The binder covers a patch of phosphoenolpyruvate–glycerone phosphotransferase made up of a helix, the loops at either end of it and a neighbouring strand and loops. Aliphatic side chains there are interspersed with acidic ones. The binder is an antibody Fv, and residues are numbered sequentially along each chain shown, not by an antibody scheme. All structures and binding outcomes here are computed, and none is measured.

Target sequence: MIGIILVSHSQKITDGTKEMIEEMTGKCDQVRIISAGGTGDGRIGTNAIMIMEAIEANKDCQNIFIFCDIGSAVLSSESAVDLIEDSELLSKVEIIDAPLVEGSFAVAVKSTVTQEKEEILSELSYL

Starting design: VH: EVQLEESGPELVKPGASVKISCKASGYRFIRYPINWLRQKPGQGLEWIGWVDPLETNLNEKFKDKATLTADTSSSIVYMHLSSLTSDDNAVYFCTRLPRLGSKAYWGEGTLLTVSS VL: DILMTQTPLSLPVSLGDQASISCRSSQSLLRKNGNNDLEWYLQKPGQSPTLLIYKASNRASGVPDRFSGSGSGTDFTLKISRVEAEDLGVYYCFQEYDYPYTFGAGTKLEVK

A model of the two together, with the target as the first chain:
């Protein structure tokens, strides 16, 4: 199973991105998408603890890919990775340098047909 | 190609304010914060802070001196410096620091001279 | 604040010599993912700084092989295997581990 974590200052952006991707992938055992945008209380911002909890919720995944929209969301995601204590989990986590919507969509769809990391991430070379 | 174009040299009187700009081009502006740095004559580099369209992070040392803003529509970041004294004489750089294996890019620097 | 201590502050060399510059941080810069948030910059007179090394040991694009970075945690080293005239200037280490981001005081590499 491939884990995907969506990070933005707006929960509505990450919820909408998740909704759109799940319309294409349907229910599947190959991909799990977590909307981790916003502060957790409906405000604009990021929350490193929420992102860390999203990472831990995907600890059974073989790879966990984090997608961000704005540069400060990347900084919050890096802070969240620093909160993880499990070294095995840390080895699975990557913050992906790709556009939030296009990148997460491409990776999620490819993850339904292969679980090989290099094959999945090859979809990003076209972005 | 990525470019950061700073506004030109500023000559101002003590007590005045100034607004220095940094125009970004050649990349998606919102994906990377822009950092501001200061270098006083003959001295090293100090980090002032970074700004993107939604957040700023300011070195506490500059909390009463500097305000950082971003204009997404023009891809320009601004640094507003207030209550200027000769202690503010410096070259001010904007930079996009390396992130996720990206290159670093620097503006040419803006010379600020505060004179009576 | 993380204090960045560079030694030496001035490093006179003959062209063709090896040069070694030390940077010590007051706390560890090592992330749990194994990266160190430490960069090396060169500033030539009248110019903006240019990136040489990121993540303590990775050469930036276009930087010659004679530059190498090493170290982890609190102790970092920049080496120049054969100093050329273009390498003269002030070298800074810089940390992005914690706010505020901080620079070392600089090491001036100059001809004997």
């Amino acid at each position: 199973m491939i884990g995907i974590i969506l990070v933005s200052h707006s929960q509505k952006i990450t919820d909408g991105t998740k909704e759109m991707i799940e319309e294409m992938t349907g229910k599947c055992d190959q991909v799990r998408i977590i909307s981790a945008g916003g502060t957790g209380d409906g405000r604009i911002g990021t929350n490193a603890i929420m992102i860390m909890e999203a990472i831990e919720a995907n600890k059974d995944c073989q790879n966990i890919f984090i997608f961000c929209d704005i540069g400060s969301a990347v900084l919050s995601s890096e802070s969240a990775v620093d909160l993880i204590e499990d070294s095995e989990l840390l080895s699975k986590v990557e913050i992906i340098d790709a556009p939030l919507v296009e990148g997460s969509f491409a990776v999620a769809v490819k993850s339904t047909v292969t679980q090989e990391k290099e094959e999945i991430l090859s979809e990003l070379s076209y972005l | 190609e990525v470019q950061l174009e700073e506004s030109g040299p500023e000559l101002v009187k003590p007590g005045a304010s100034v607004k220095i700009s940094c125009k970004a081009s050649g990349y998606r502006f919102i994906r990377y914060p822009i950092n501001w740095l200061r270098q006083k004559p003959g001295q090293g580099l100090e980090w002032i802070g970074w700004v993107d369209p939604l957040e700023t992070n300011l070195n506490e040392k500059f909390k009463d001196k500097a305000t950082l803003t971003a204009d997404t529509s023009s891809s320009i970041v601004y640094m507003h410096l207030s209550s200027l004294t000769s202690d503010d004489n410096a070259v001010y750089f904007c930079t996009r620091l390396p992130r996720l294996g990206s290159k670093a890019y620097w503006g040419e620097g803006t010379l600020l001279t505060v004179s009576s | 604040d993380i204090l960045m201590t560079q030694t030496p502050l001035s490093l006179p060399v003959s062209l063709g010599d090896q040069a070694s510059i030390s940077c010590r941080s007051s706390q560890s810069l090592l992330r749990k993912n194994g990266n160190n948030d430490l960069e090396w910059y060169l500033q030539k007179p009248g110019q903006s700084p240019t990136l040489l090394i990121y993540k303590a040991s990775n050469r930036a694009s276009g930087v010659p092989d004679r530059f190498s970075g090493s170290g982890s945690g609190t102790d970092f080293t920049l080496k120049i295997s054969r100093v050329e005239a273009e390498d003269l200037g002030v070298y800074y280490c810089f940390q992005e581990y914690d706010y505020p981001y901080t620079f070392g005081a600089g090491t001036k590499l100059e001809v004997k």

Each trial is compared with the parent sequence, the best design up to that point.

## Trial 1: heavy Leu54Tyr

Heavy Leu54, in CDR-H2, rests against target His9 and Ile70. With tyrosine in its place, predicted affinity is essentially unchanged, and leucine stays. The ring keeps both contacts and also reaches target Ile44, which suggests room for a larger residue but little reward for filling it.

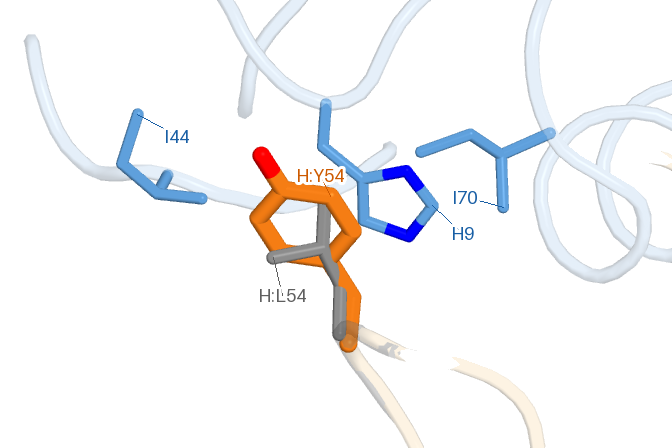
Heavy Leu54Tyr near target His9, Ile44 and Ile70, with the old side chain gray, the new one orange and target residues blue. Dashes in these pictures mark polar contacts in a single prediction; the text follows the consensus of the predictions, so the two can differ.

## Trial 2: light Lys32Asn

Light Lys32, in CDR-L1, lies against target Asp82 and hydrogen-bonds to its backbone. The modelled interface improves with asparagine, which enters the parent sequence. The new side chain bonds to the backbone of target Asp82 and Ile84 and touches target Leu90, while its own backbone bonds to Asp82. A short amide, able to both donate and accept hydrogen bonds, probably suits the exposed main chain where the helix ends.

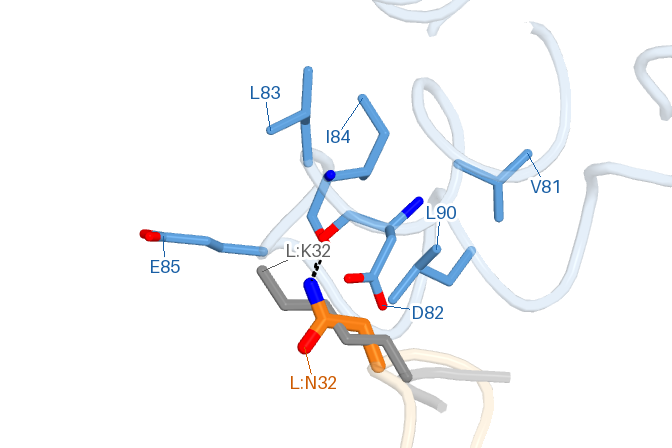
Light Lys32Asn beside target Asp82, Ile84 and Leu90.

## Trial 3: heavy Tyr32Phe/light Arg31Asp

Heavy Tyr32, in CDR-H1, grazes target Gly71 and Asp97, and light Arg31, in CDR-L1, forms a salt bridge with target Asp82. Predicted affinity falls sharply, and neither replacement is kept. The complex cannot be placed reliably, so new contacts are unknown. Repulsion between the new aspartate and target Asp82 is a plausible cause, although losing the tyrosine hydroxyl may contribute.

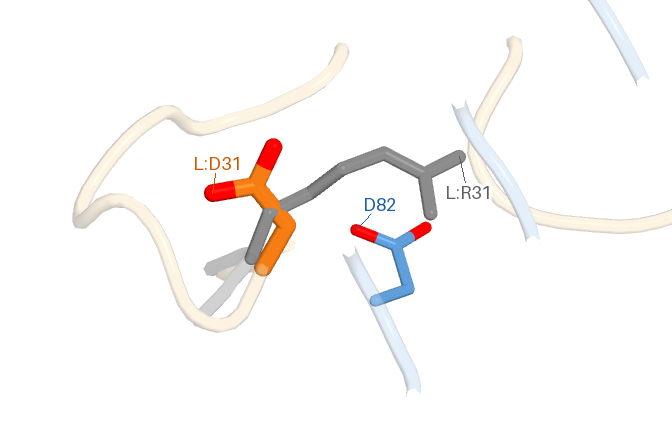
Light Arg31Asp with target Asp82.

## Trial 4: light Asn32Arg

Light Asn32 holds target Asp82 and Ile84 through hydrogen bonds. Arginine makes the modelled interface deteriorate and is discarded. It still touches target Asp82 and Leu90, but keeps only the hydrogen bond to the Asp82 backbone, much like the original lysine. Positive charge apparently cannot substitute for the geometry of the amide.

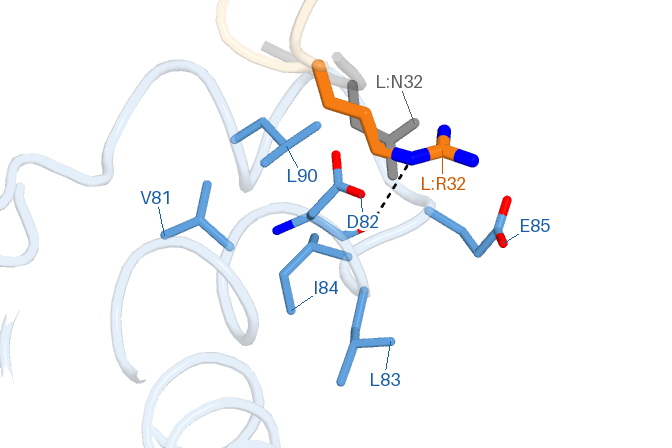
Light Asn32Arg near target Asp82, Ile84 and Leu90.

## Trial 5: heavy Tyr32Asp

Aspartate replaces heavy Tyr32, which makes glancing contact with target Gly71 and Asp97. The result is a large fall in predicted affinity, so tyrosine remains. The aspartate only brushes target Gly71, and heavy Arg31 loses a hydrogen bond to the target Cys68 backbone, though some packing is gained elsewhere. The likely penalty is a carboxylate near target Asp97, perhaps compounded by loss of the ring's support for the loop.

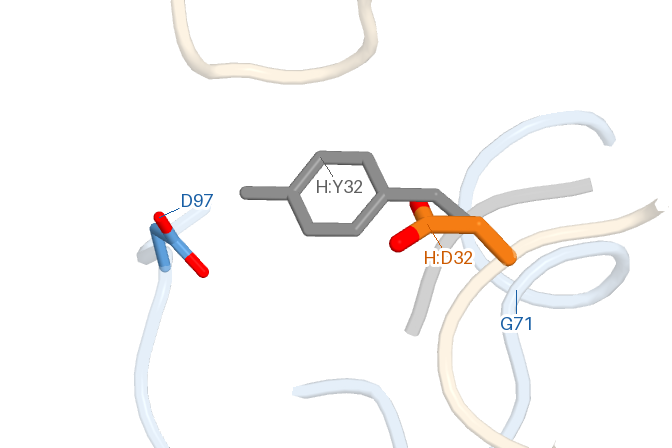
Heavy Tyr32Asp with target Gly71 and Asp97.

## Trial 6: heavy Ile30Val

Heavy Ile30, in CDR-H1, touches target Ile70 and shares a main-chain hydrogen bond with target Gly71. Predicted affinity holds level with valine, and the parent sequence stands. The hydrogen bond survives while the packing disappears, implying that the latter contributes little.

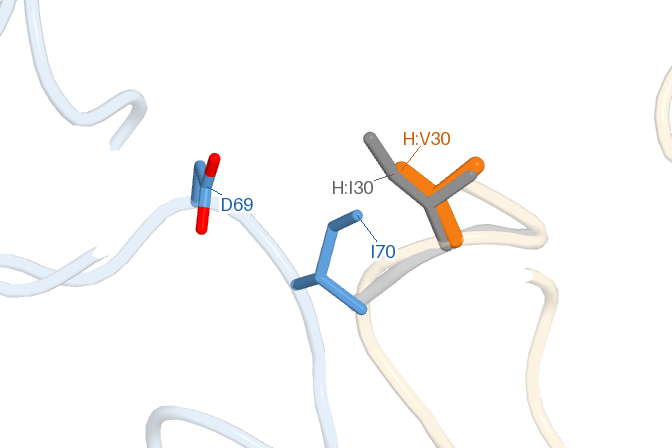
Heavy Ile30Val beside target Asp69 and Ile70.

## Trial 7: heavy Ile30Ala

Alanine removes most of the heavy Ile30 side chain that meets target Ile70. The modelled interface is about as good as before, and isoleucine is retained. Alanine also preserves the main-chain bond to target Gly71, consistent with a position that acts through its backbone.

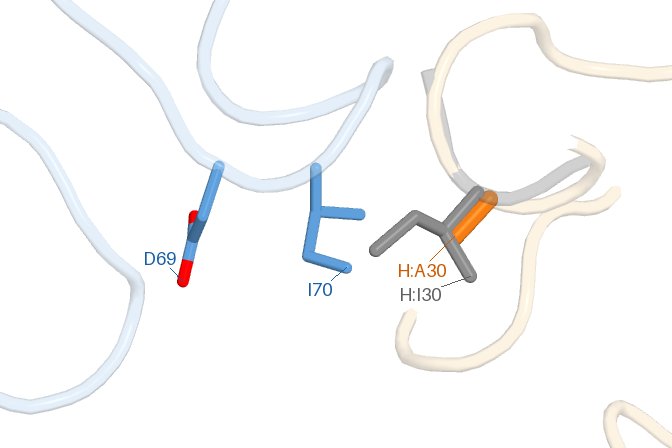
Heavy Ile30Ala beside target Asp69 and Ile70.

## Trial 8: heavy Tyr32Phe/Glu55Leu

Heavy Tyr32 skims target Gly71 and Asp97, while heavy Glu55, in CDR-H2, hydrogen-bonds to target His9 and contacts target Ser72. The modelled interface deteriorates, and the pair is dropped. Phenylalanine has no lasting contact, and leucine meets His9 without bonding to it. Each replacement removes a polar group, so either could be responsible. The milder loss than in trial 3, which shares heavy Tyr32Phe, hints that light Arg31Asp does harm there.

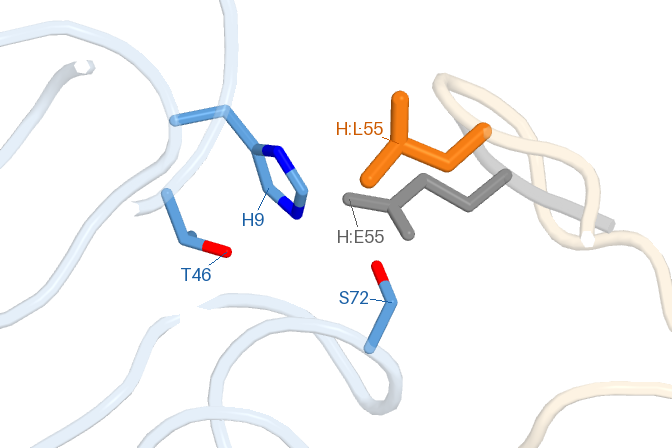
Heavy Glu55Leu among target His9, Thr46 and Ser72.

## Trial 9: heavy Arg28Asp/Lys103Glu

Heavy Arg28, in CDR-H1, leans on target Pro99, whereas heavy Lys103, in CDR-H3, has no persistent target contact. Predicted affinity rises, and both replacements are carried forward. Neither new residue steadily touches the target, although heavy Arg31 regains packing against target Ala98. The contacts explain little here. Altered charge balance or loop positioning may be involved, and neither replacement can be credited alone.

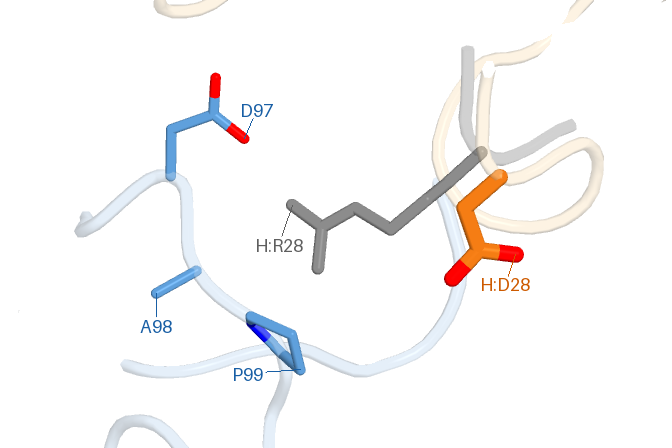
Heavy Arg28Asp with target Asp97, Ala98 and Pro99.

## Trial 10: heavy Leu100Lys/light Arg31His

Heavy Leu100, in CDR-H3, sits against target Val74, Ile95 and Asp97, and light Arg31 pairs with the charge of target Asp82. The modelled interface deteriorates severely, leaving the parent sequence in place. Lysine merely grazes target Glu78, histidine trades the salt bridge for a hydrogen bond, and light Asn32 loses its hydrogen bonds. Vacating a hydrophobic patch and loosening CDR-L1 could both contribute.

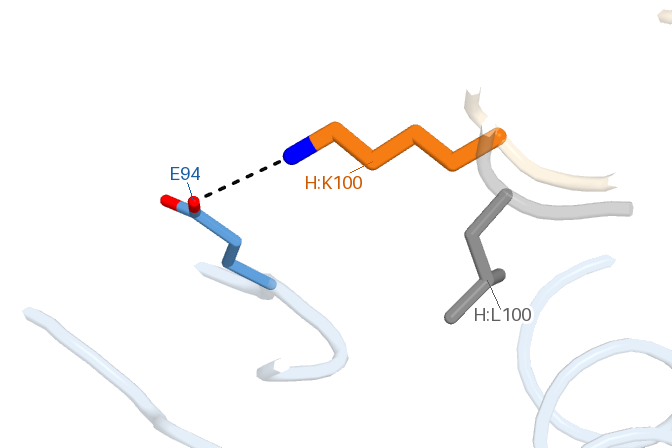
Heavy Leu100Lys with target Glu94, the old binder superimposed on the new pose.

## Trial 11: heavy Trp50Phe/light Asn33Ser

Heavy Trp50, in CDR-H2, covers target Ser72 and Leu75, while light Asn33, in CDR-L1, lightly touches target Val81 and Leu90. A steep fall in predicted affinity rules the pair out. Phenylalanine reaches only Leu75, serine makes no stable contact, and heavy Tyr32 loses a hydrogen bond it has by now formed with target Asp97. Heavy Leu100 gains some packing. The smaller ring may leave the helix poorly covered, but its effect is not isolated.

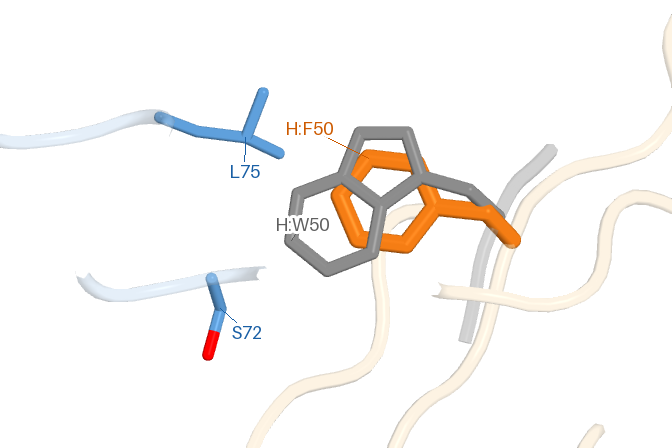
Heavy Trp50Phe with target Ser72 and Leu75.

## Trial 12: heavy Pro33Met/Gly101Thr

Heavy Pro33, in CDR-H1, contacts target Gly71, and heavy Gly101, in CDR-H3, has no regular partner on the target. The modelled interface improves, and both replacements join the parent sequence. Methionine spans target Gly71 and Leu75, while threonine just reaches target Asp97. Heavy Arg31 and Tyr32 gain packing against target Pro99 and Asp97, respectively. A longer nonpolar side chain plausibly fills space over the helix, although either replacement could also reshape its loop.

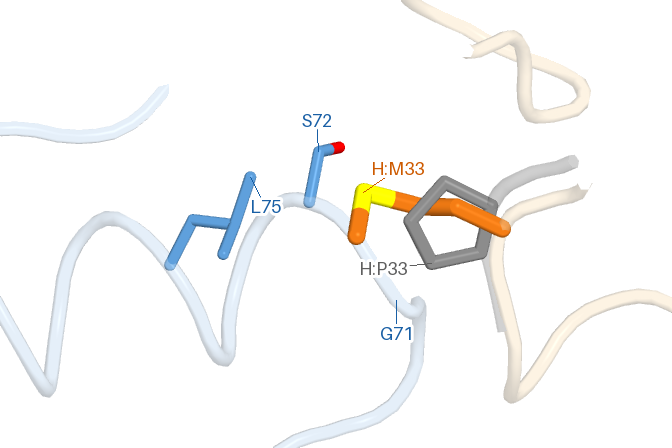
Heavy Pro33Met near target Gly71, Ser72 and Leu75.

## Trial 13: heavy Leu54Ala/light Asn32Thr

Heavy Leu54 touches target His9 and Ile70, and light Asn32 bonds to target Asp82 and Ile84. Predicted affinity falls with this pair, which is not kept. Alanine retains both neighbours, whereas threonine rests on Asp82 without hydrogen bonds. Those lost bonds offer the readier explanation, though the smaller nonpolar surface of alanine may also matter.

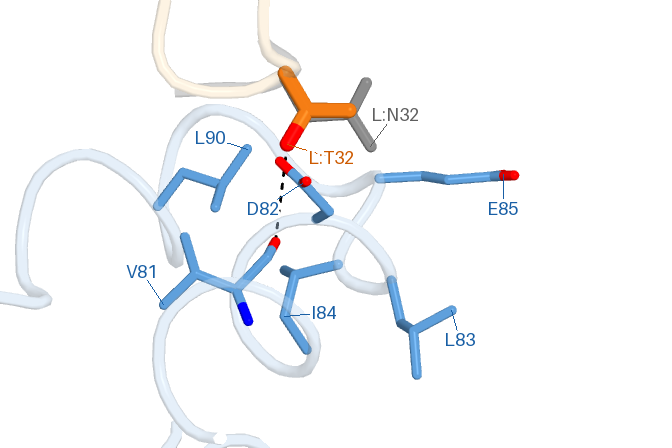
Light Asn32Thr beside target Asp82, Ile84 and Leu90.

## Trial 14: heavy Arg31Tyr

Heavy Arg31, in CDR-H1, forms a salt bridge with target Asp97, bonds to the backbone of target Gly71 and Ala98, and lies along target Ala98 and Pro99. With tyrosine the modelled interface deteriorates, so arginine stays. The ring contacts target Asp69 and Pro99 but reproduces none of the polar interactions. Packing alone seems a poor exchange at this acidic site.

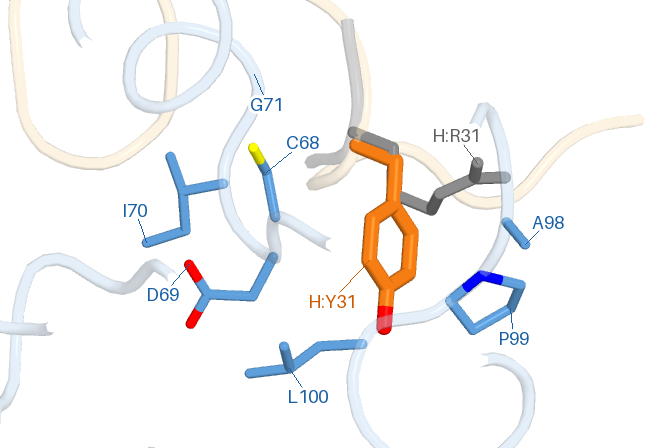
Heavy Arg31Tyr among target Asp69, Gly71, Ala98 and Pro99.

## Trial 15: light Asn32Leu/Tyr97Asp

Light Asn32 is hydrogen-bonded to target Asp82 and Ile84, and light Tyr97, in CDR-L3, brushes that same aspartate. Predicted affinity falls, and the parent sequence is retained. Leucine touches only target Glu85, and the new aspartate has no consistent contact. Leucine resembles asparagine in shape but lacks its amide, a likely cost, and added negative charge near target Asp82 may be another.

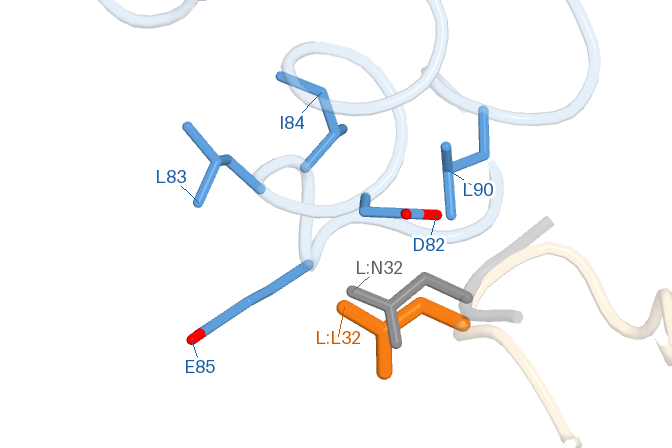
Light Asn32Leu near target Asp82, Ile84 and Glu85.

## Trial 16: heavy Ile30Val

Valine is tried in the current parent sequence, where heavy Ile30 makes only its main-chain bond to target Gly71. There is no appreciable change in predicted affinity, and the replacement is not adopted. That bond persists, again suggesting that the side chain matters little. Heavy Arg31 loses its bond to the target Ala98 backbone at no evident cost.

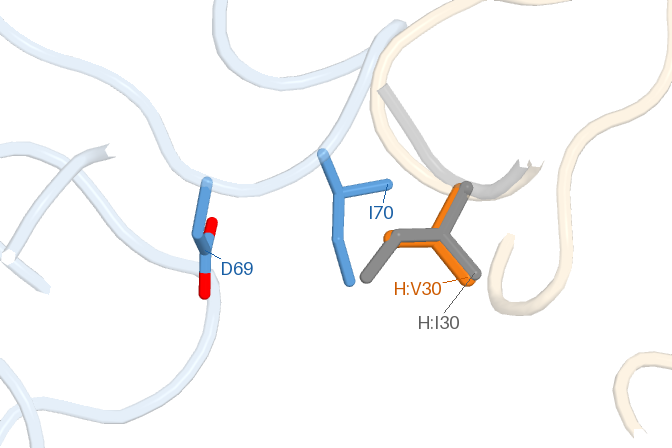
Heavy Ile30Val with target Asp69 and Ile70.

## Trial 17: light Asn32Ile

Isoleucine replaces light Asn32, the hydrogen-bonding partner of target Asp82 and Ile84. The modelled interface deteriorates greatly, and asparagine is kept. Isoleucine touches target Asp82 and Leu90 but forms no hydrogen bonds with the target. Its branched, nonpolar side chain probably covers polar backbone groups without satisfying them.

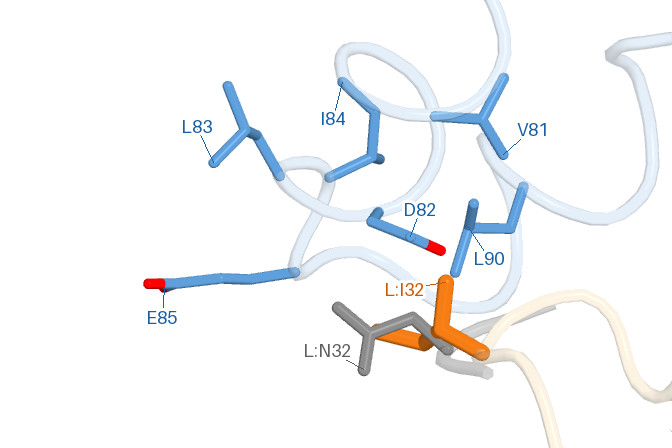
Light Asn32Ile beside target Asp82, Ile84 and Leu90.

## The resulting design

The best design is that of trial 12, carrying light Lys32Asn and heavy Arg28Asp/Pro33Met/Gly101Thr/Lys103Glu. Its predicted affinity is far above that of the starting design, and its interface is modelled with confidence.

Final design: VH: EVQLEESGPELVKPGASVKISCKASGYDFIRYMINWLRQKPGQGLEWIGWVDPLETNLNEKFKDKATLTADTSSSIVYMHLSSLTSDDNAVYFCTRLPRLTSEAYWGEGTLLTVSS VL: DILMTQTPLSLPVSLGDQASISCRSSQSLLRNNGNNDLEWYLQKPGQSPTLLIYKASNRASGVPDRFSGSGSGTDFTLKISRVEAEDLGVYYCFQEYDYPYTFGAGTKLEVK

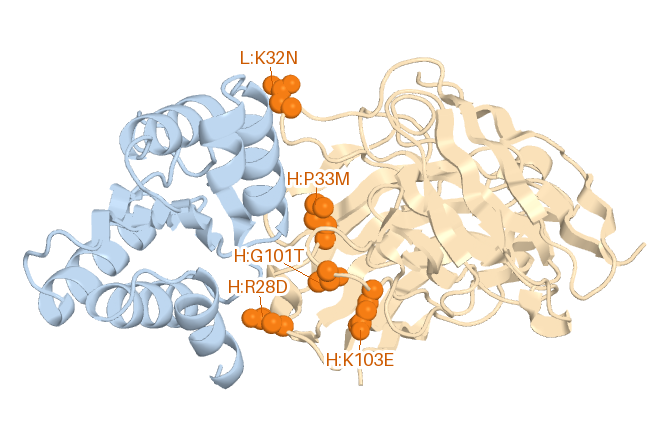
The whole final complex, with the target pale blue, the binder pale orange and side chains that differ from the start as orange spheres.

The predictions favor a nonpolar centre flanked by well-placed polar groups. At the centre, heavy Trp50, Met33 and Leu100 cover target Val74, Leu75 and Ile95 with large hydrophobic side chains. Around them, heavy Arg31, heavy Arg99 and light Arg31 pair with target Asp97, Glu78 and Asp82, respectively. Heavy Tyr32 hydrogen-bonds to target Asp97, heavy Asp52 to target Ser72 and heavy Glu55 to target His9. Heavy Asp52 and Arg99 are never varied, and several other positions change only in pairs, so their individual roles are less certain.

The clearest preference is for asparagine at light 32, whose amide engages the target backbone at the helix end more fully than any alternative tried. Heavy 30 tolerates smaller side chains, and heavy 54 accepts tyrosine. Acidic residues are accommodated at heavy 28 and 103, out of steady contact. The predictions argue against placing them near target Asp82 or Asp97, shrinking or charging the hydrophobic centre, and trading salt bridges or hydrogen bonds for packing alone.